Client: What stands out at this site on ribonuclease H from Anaerofustis sp.?

Consultant: A phenylalanine on one of the target's helices, lying among leucines where that helix meets neighboring strands. Lysines and glutamines surround this hydrophobic patch. All the structures and binding outcomes here are computed, and none is measured.

Client: The target sequence is: MYKIYTDGSCLKNPGKGGWAFAIFKNNKLLQLGSGANSNTTNNRMELTAIIKALKFTKFKNIDIYSDSQWCINCAQNIWKKKANLDLWKEFENYSKTKNINFHWVKGHSGNKYNDFVDKLAFKEASQI

The starting minibinder is: SKARLRAIKAELEKLEEANRGDPEVRRRIRAAIAMMQAMIDGDEERLEELLKTAAGERGLVAVSRAAEKNPILAEGAQILLEAFLNSKN

Predicted complex (target, then binder):
């Protein structure tokens, strides 16, 4: 079972942002990733975290946890993609070979892995 | 066990040396070594100091990237992650 936790953060929207992901197999850490962007938006960082995790992993069957309803609903074609089309094209490139189950998590709800990636994304944004 | 921690630290020291041409990567690996040493020493105060820093977090990220093909470093990354998860913020 492969679970991916992702989060993005922006200090101002738009402004300095950060992204992070953590990939687990059976609750064992396989990989962490994080990065920053000096001029971006919250939605772009949320989606970037997902794209970076998909680019890294080669697993076909994955569960992705995100607190971004926008990312999840657009990824599942429930909402129409009207902005950030550059990132949505990149998402399609890495997702087309995968079976992705999206799970919404309420931010700051005590899920330790979601809280960890939230803090990591925030610290990335804060240090540029 | 302390013997396991010392084996992990030894692998980190090899990784640091392999990256001697990249000062930023070396600094991140050194932060991971320092956290491992604090665990070996039972120095909980020093460990908590390191866990609060950006250097400590970047050290964990650096070790996780190196761990893909190194099971000893993979164990190290997991131990460091658990320390971060159990730390007071």
């Amino acid at each position: 079972m492969y679970k991916i936790y992702t989060d993005g953060s922006c200090l101002k929207n738009p402004g300095k942002g950060g992204w992070a992901f953590a990939i687990f197999k059976n609750n064992k850490l396989l990989q962490l990733g994080s990065g920053a962007n000096s001029n971006t938006t919250n939605n772009r960082m949320e989606l970037t975290a997902i794209i970076k995790a998909l680019k890294f992993t080669k697993f076909k069957n994955i569960d992705i946890y995100s607190d971004s309803q926008w990312c999840i609903n657009c990824a599942q074609n429930i909402w129409k993609k009207k902005a950030n089309l550059d990132l949505w094209k990149e998402f399609e490139n890495y997702s087309k070979t995968k079976n992705i189950n999206f799970h919404w998590v309420k931010g700051h709800s005590g899920n330790k892995y979601n809280d960890f990636v939230d803090k990591l994304a925030f610290k990335e944004a804060s240090q540029i | 066990s302390k013997a396991r921690l010392r084996a992990i630290k030894a692998e980190l020291e090899k990784l640091e040396e392999a990256n001697r041409g990249d000062p930023e990567v070396r600094r991140r690996i050194r932060a991971a070594i320092a956290m491992m040493q604090a665990m070996i020493d039972g120095d909980e105060e020093r460990l908590e100091e390191l866990l609060k820093t950006a250097a400590g977090e970047r050290g964990l990220v650096a070790v996780s990237r190196a761990a893909e093909k190194n099971p000893i470093l993979a164990e190290g990354a997991q131990i460091l992650l658990e320390a971060f998860l159990n730390s007071k913020n």

How do they meet?

Consultant: Through the binder's fourth and fifth helices. Its Leu60, Leu81, Phe84 and Leu85 gather around that phenylalanine, the target's Phe116. This design is our first reference, and a mutant that improves on the reference takes its place.

Client: What happens with A77D and F84W, both in the binder's fifth helix?

Consultant: The mutant is a poorer predicted binder, with no reliable pose. In the reference, Ala77 grazes the target's Leu29 and Phe84 rests against its Phe116. A charge near leucine or an oversized ring could each be responsible.

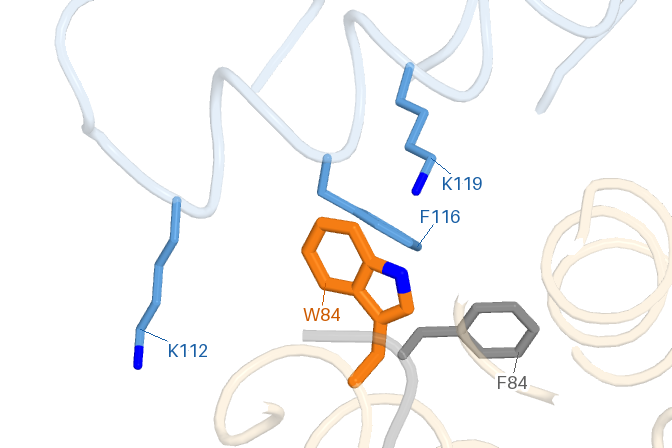
F84W beside the target's Lys112, Phe116 and Lys119, with the old side chain gray, the new one orange and target residues blue. Throughout, dashed lines are the polar contacts of just the one model drawn; a bond that most other predictions lack is treated as absent in the text.

Client: And R58Y with Q78Y?

Consultant: Predicted binding is about the same, so the reference stays. Arg58 only brushes the target's Glu124 and Gln127, whereas Tyr58 lies against Gln127 and hydrogen-bonds to it. Tyr78, however, loses the glutamine's hydrogen bond to the backbone of the target's Leu29. The binder's Glu57 also gains a salt bridge to the target's Lys119. Gains and losses may cancel.

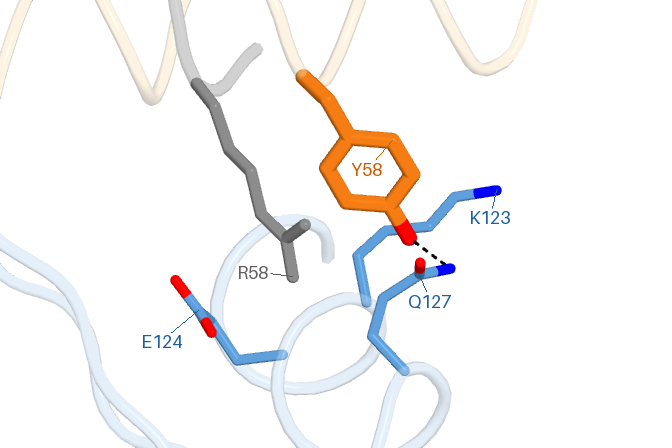
R58Y with the target's Lys123, Glu124 and Gln127.

Client: What about S64R, in the fourth helix?

Consultant: That gives a poorer predicted binder. Ser64 hydrogen-bonds to the target's Gln31 and the backbone of its Leu32, while the arginine mutant has no dependable placement. A short hydroxyl side chain probably fits against this strand where a long one cannot.

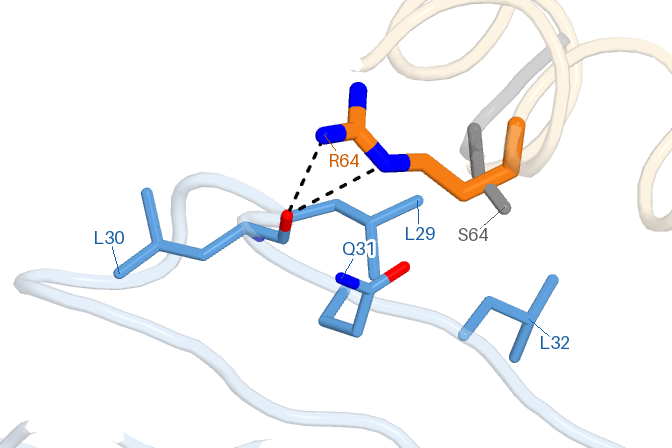
S64R with the target's Leu29, Leu30, Gln31 and Leu32.

Client: How does L81V fare?

Consultant: It is a poorer predicted binder too. Leu81 reaches the target's Phe24, Leu29 and Phe116, spanning strands and helix. With valine the pose is uncertain, perhaps because the shorter side chain leaves that hydrophobic space underfilled.

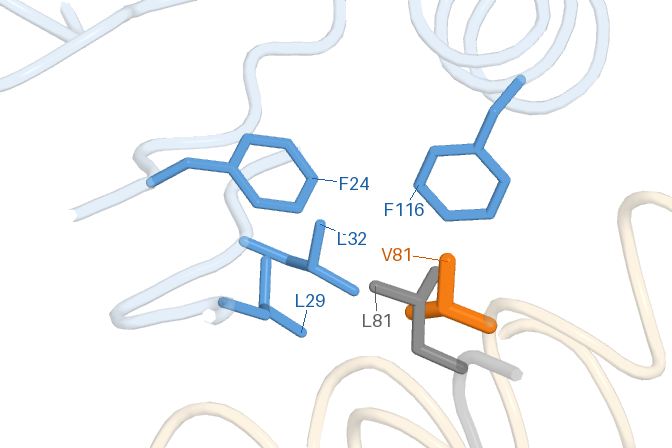
L81V among the target's Phe24, Leu29, Leu32 and Phe116.

Client: And R65K?

Consultant: It is an equally good predicted binder, or nearly so, and is not kept. Arg65 skims the target's Gln31 and Leu32. Lys65 retains the positive charge and hydrogen-bonds to Gln31 through its own backbone, which requires no particular side chain.

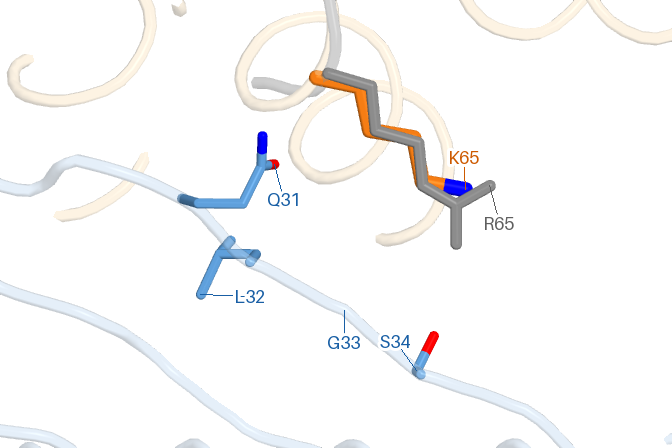
R65K beside the target's Gln31, Leu32, Gly33 and Ser34.

Client: What does L60Y do?

Consultant: It makes a poorer predicted binder. Leu60 nestles against the target's Leu32 and Phe116, and no convincing complex emerges with tyrosine. The larger ring and its hydroxyl may be hard to accommodate between these nonpolar residues.

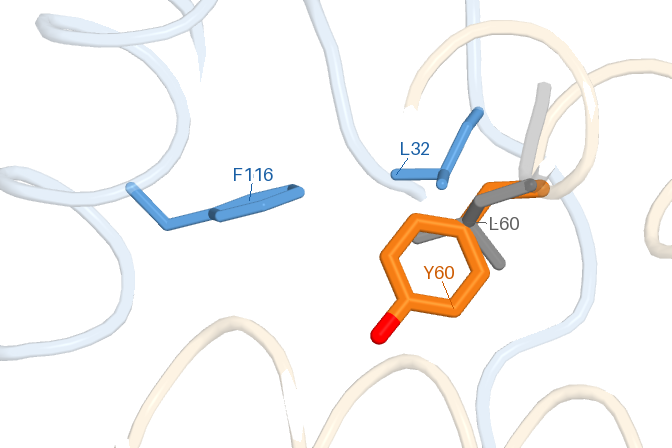
L60Y with the target's Leu32 and Phe116.

Client: Suppose S64R comes with E68G?

Consultant: The pair yields a poorer predicted binder, without a trustworthy pose. Glu68 has only marginal contact with the target's Phe56, and glycine tends to loosen helices. But S64R is already unfavorable alone, so all we learn is that glycine does not rescue it.

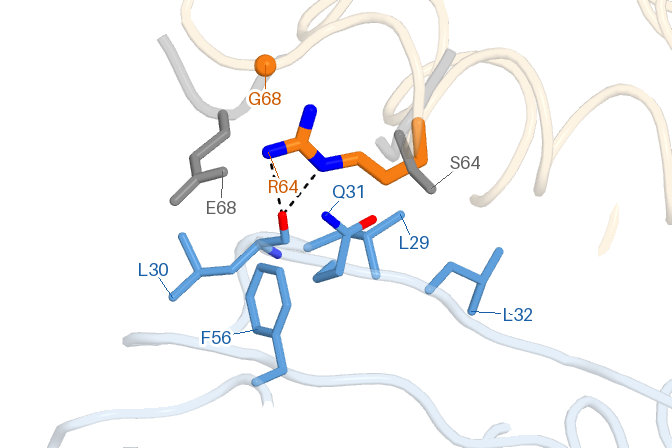
S64R and E68G with the target's Leu29 through Leu32 and Phe56.

Client: What about E57D plus L60E?

Consultant: Again a poorer predicted binder, and its position is unresolved. Glu57 lies along the target's Leu120 and Lys123, forming a salt bridge with the lysine. Aspartate has less reach, while Glu60 would bring charge to the target's Leu32 and Phe116. Either could hurt.

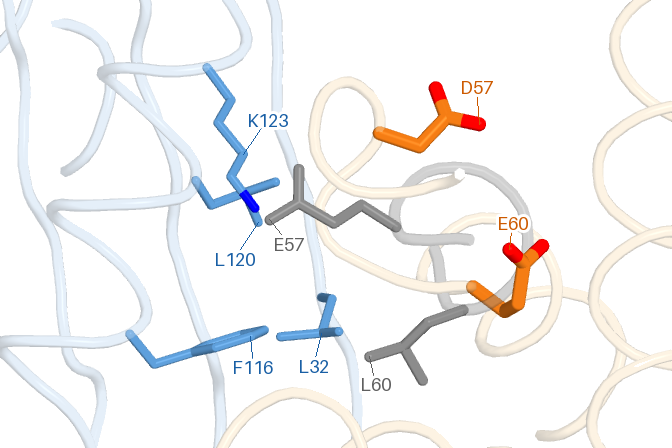
E57D and L60E laid onto the reference pose, with the target's Leu32, Phe116, Leu120 and Lys123.

Client: And R28L, in the binder's second helix?

Consultant: This is a better predicted binder and becomes the reference. Neither arginine nor leucine here touches the target consistently. Elsewhere, the binder's Glu57 now meets the target's Phe116, and the backbone of the binder's Asn89 hydrogen-bonds to the target's Lys119. The effect is presumably indirect, and the contacts do not reveal how it arises.

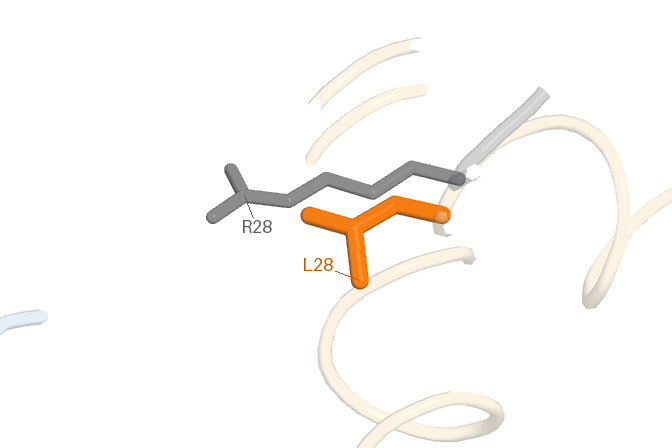
R28L, with no target residue close enough to be drawn.

Client: With Leu28 carried forward, what do A54S and I72T do?

Consultant: They leave a comparable predicted binder, so neither is adopted. Ser54 keeps alanine's contact with the target's Gln127 and adds a hydrogen bond to it. Position 72 makes no lasting target contact with either side chain. The binder's Glu57 loses touch with the target's Phe116, possibly offsetting the new bond.

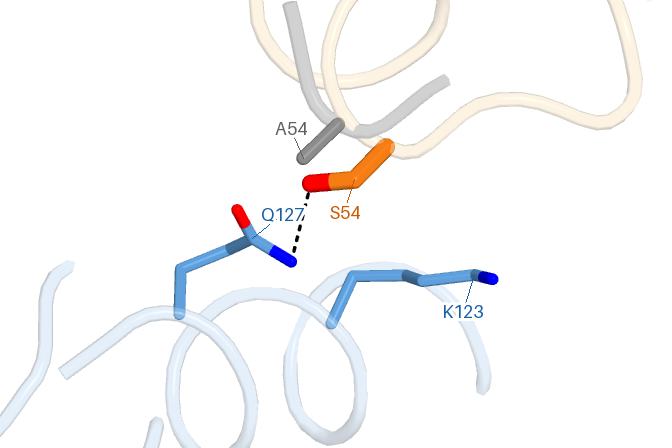
A54S with the target's Lys123 and Gln127.

Client: And F84Y?

Consultant: A poorer predicted binder results. The replacement adds only a hydroxyl to the ring facing the target's Phe116, yet the pose becomes unreliable. Together with the earlier tryptophan mutant, this suggests little tolerance for added size or polarity.

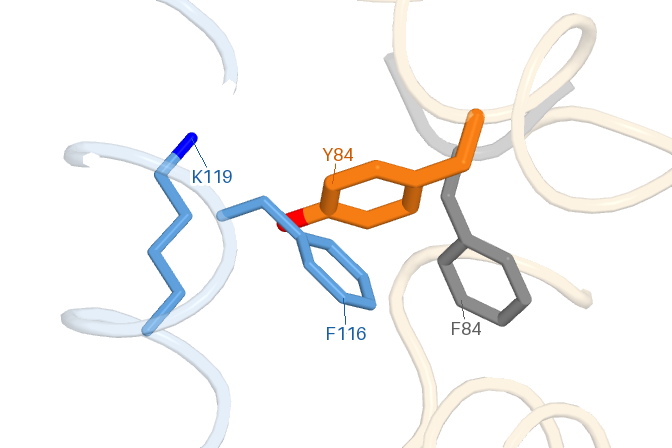
F84Y beside the target's Phe116 and Lys119.

Client: How about V61H?

Consultant: That mutant is a far poorer predicted binder. Val61 fits against the target's Leu32 and Leu120, whereas the histidine version finds no credible arrangement. The space probably suits a compact, nonpolar side chain better than a polar ring.

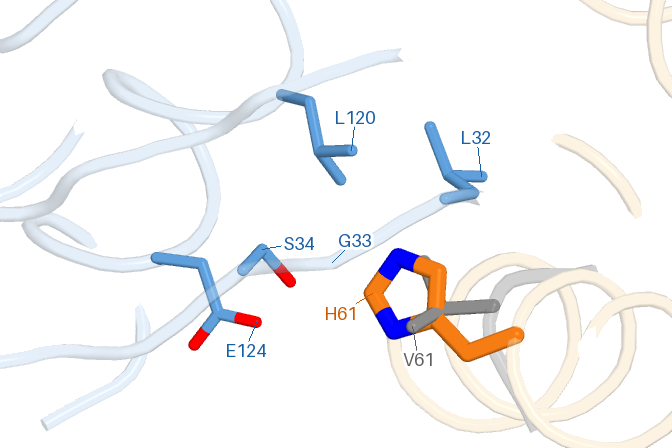
V61H with the target's Leu32, Gly33, Ser34, Leu120 and Glu124.

Client: What comes of A54P with L85M?

Consultant: Together they make a poorer predicted binder. Pro54 retains little of alanine's contact with the target's Gln127. Met85 reaches the target's Phe116 as well as Lys112 and Tyr113, which leucine touches in this reference. However, the binder's Glu57 leaves the target's Phe116, and its Asn89 loses the bond to the target's Lys119. The pair cannot tell us which replacement matters.

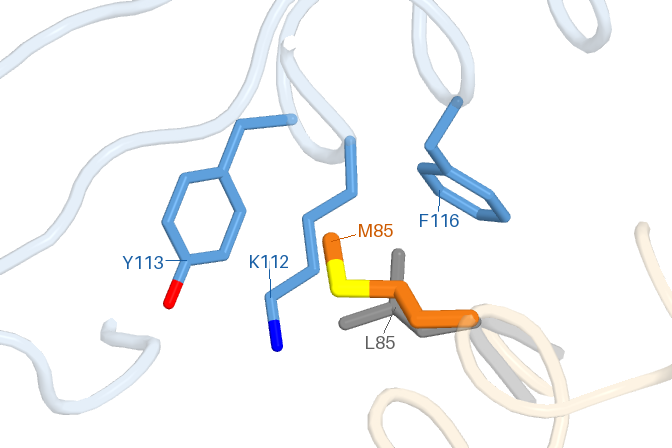
L85M with the target's Lys112, Tyr113 and Phe116.

Client: And A54S with Q78Y?

Consultant: This combination is a poorer predicted binder, with no settled pose. Tyrosine removes the glutamine that bonds to the backbone of the target's Leu29, a plausible cost. Still, both replacements appear in earlier neutral mutants, so the explanation is uncertain.

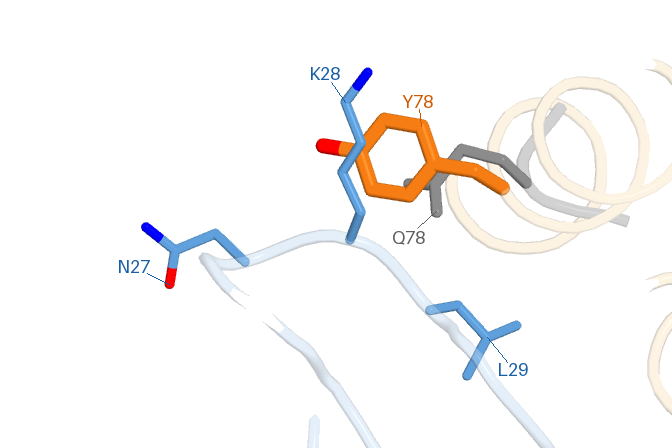
Q78Y beside the target's Asn27, Lys28 and Leu29.

Client: What about S64A and R65E?

Consultant: They produce a far poorer predicted binder, which cannot be placed reliably. In this reference, Ser64 bonds to the target's Gln31 and Leu32, and Arg65 to its Gln31 and Ser34. Alanine removes the hydroxyl and glutamate reverses the charge, so either or both may disrupt this hold on the strand.

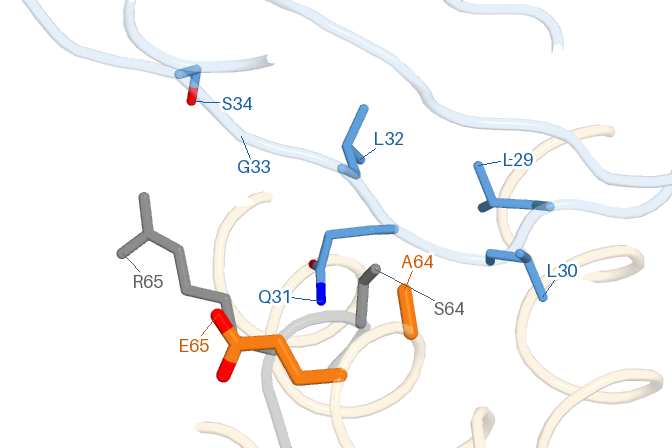
S64A and R65E along the target's Leu29 through Ser34.

Client: And L85M by itself?

Consultant: Alone, it is a poorer predicted binder. Methionine touches the target's Lys112 and Tyr113 as leucine does, but the binder's Glu57 again loses the target's Phe116. Leucine's branched shape may hold the interface more steadily. Proline is therefore not needed to explain the earlier decline.

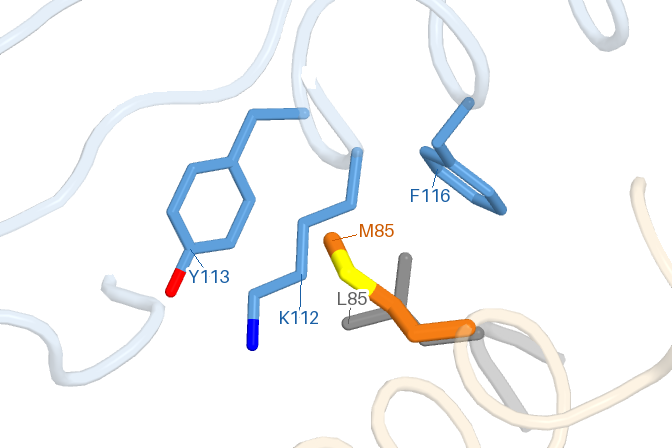
L85M alone, with the target's Lys112, Tyr113 and Phe116.

Client: How do A54S and E57Y fare?

Consultant: The mutant is a far better predicted binder, and both replacements enter the reference. Tyr57 gives up the salt bridge to the target's Lys123 but lies against its Phe116, Lys119, Leu120 and Lys123. Lysine's long hydrocarbon stem can make a good surface for an aromatic ring. Ser54 bonds to that Lys123's backbone, and both it and the binder's Arg58 rest against the target's Gln127. Earlier A54S mutants bring no gain, which hints at tyrosine, but E57Y is never tested alone.

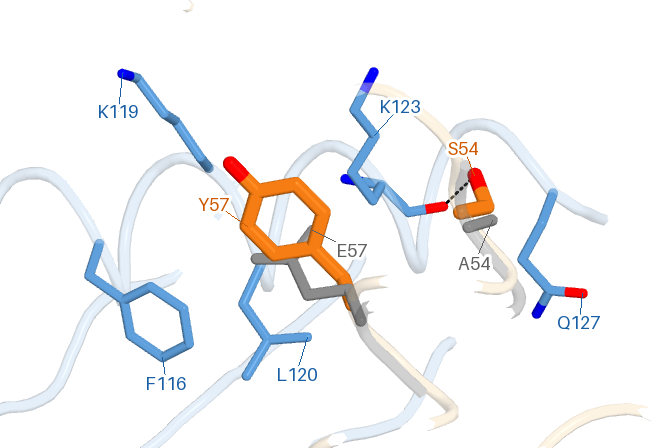
E57Y and A54S with the target's Phe116, Lys119, Leu120, Lys123 and Gln127.

Client: What does L81F do on that background?

Consultant: It is neither a better nor a poorer predicted binder, so leucine stays. Phe81 keeps the contacts with the target's Phe24, Leu29 and Phe116 and adds its Tyr113. Given the valine result, this space seems to accept growth more readily than shrinkage.

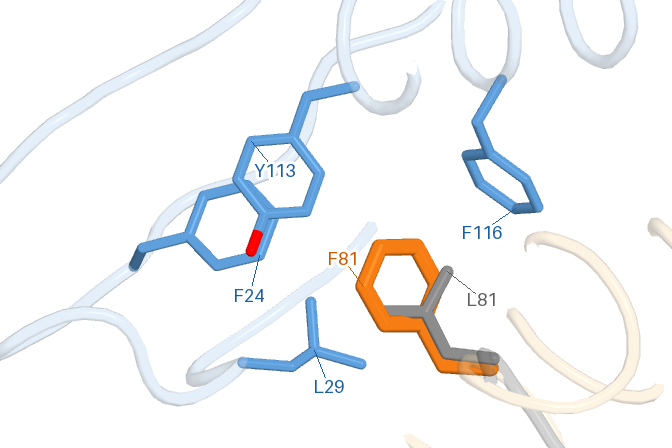
L81F among the target's Phe24, Leu29, Tyr113 and Phe116.

Client: And V61Y?

Consultant: This is a far poorer predicted binder, and the pose shifts. Val61 contacts the target's Leu32, Gly33 and Leu120, while Tyr61 meets its Gln31 and Leu32. New contacts form elsewhere, including the binder's Asn86 with the target's Lys112, but the binder's Lys52 and Ser54 lose their bonds to the target's Lys123. As with histidine, the ring seems too bulky.

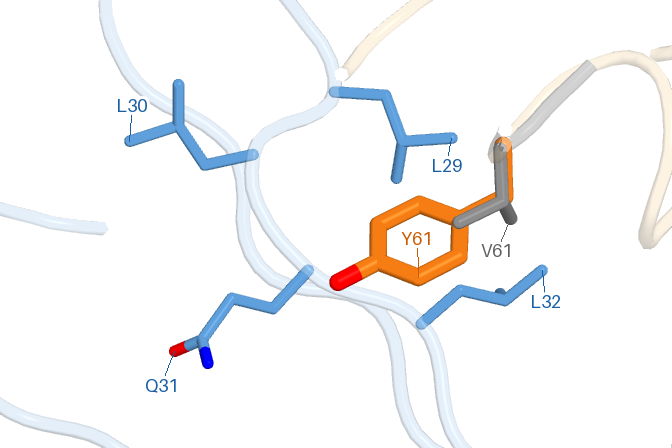
V61Y with the target's Leu29 through Leu32, the old binder laid onto the new pose.

Client: Which design is best overall?

Consultant: The one carrying R28L, A54S and E57Y, a far better predicted binder than the start, with a confidently modelled interface. Its sequence is: SKARLRAIKAELEKLEEANRGDPEVRRLIRAAIAMMQAMIDGDEERLEELLKTSAGYRGLVAVSRAAEKNPILAEGAQILLEAFLNSKN

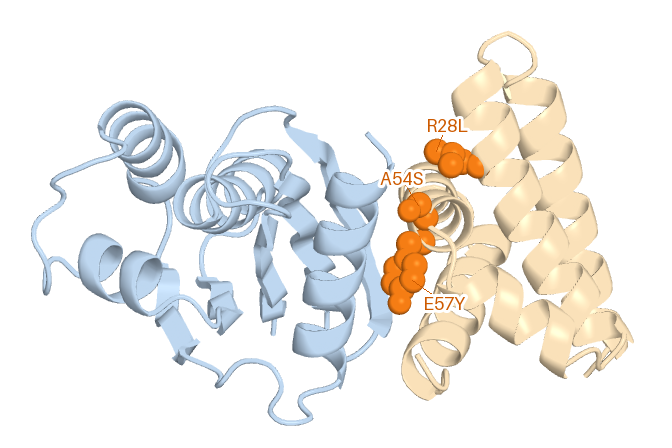
The final complex, with the target pale blue, the binder pale orange and side chains that differ from the start as orange spheres.

Client: So what does this target want from a binder?

Consultant: The predictions favor a closely fitted hydrophobic center over the target's Phe116, Leu32 and Leu120. On the binder, that means leucine at 60 and 85, compact valine at 61, phenylalanine at 84, and leucine or phenylalanine at 81. Along the target's helix, they favor Tyr57 against the lysine stems, paired with Ser54. Along its strands, they favor keeping small, polar Ser64, with a positive residue at 65 and Gln78 bonding to backbone. Leu28 helps from outside the interface, for unclear reasons.

They disfavor rings at binder position 61, tyrosine at 60 or 84, valine at 81, methionine at 85 and arginine at 64. Mutants that bring acidic residues near the hydrophobic patch or to position 65 also fare poorly, though always alongside another replacement.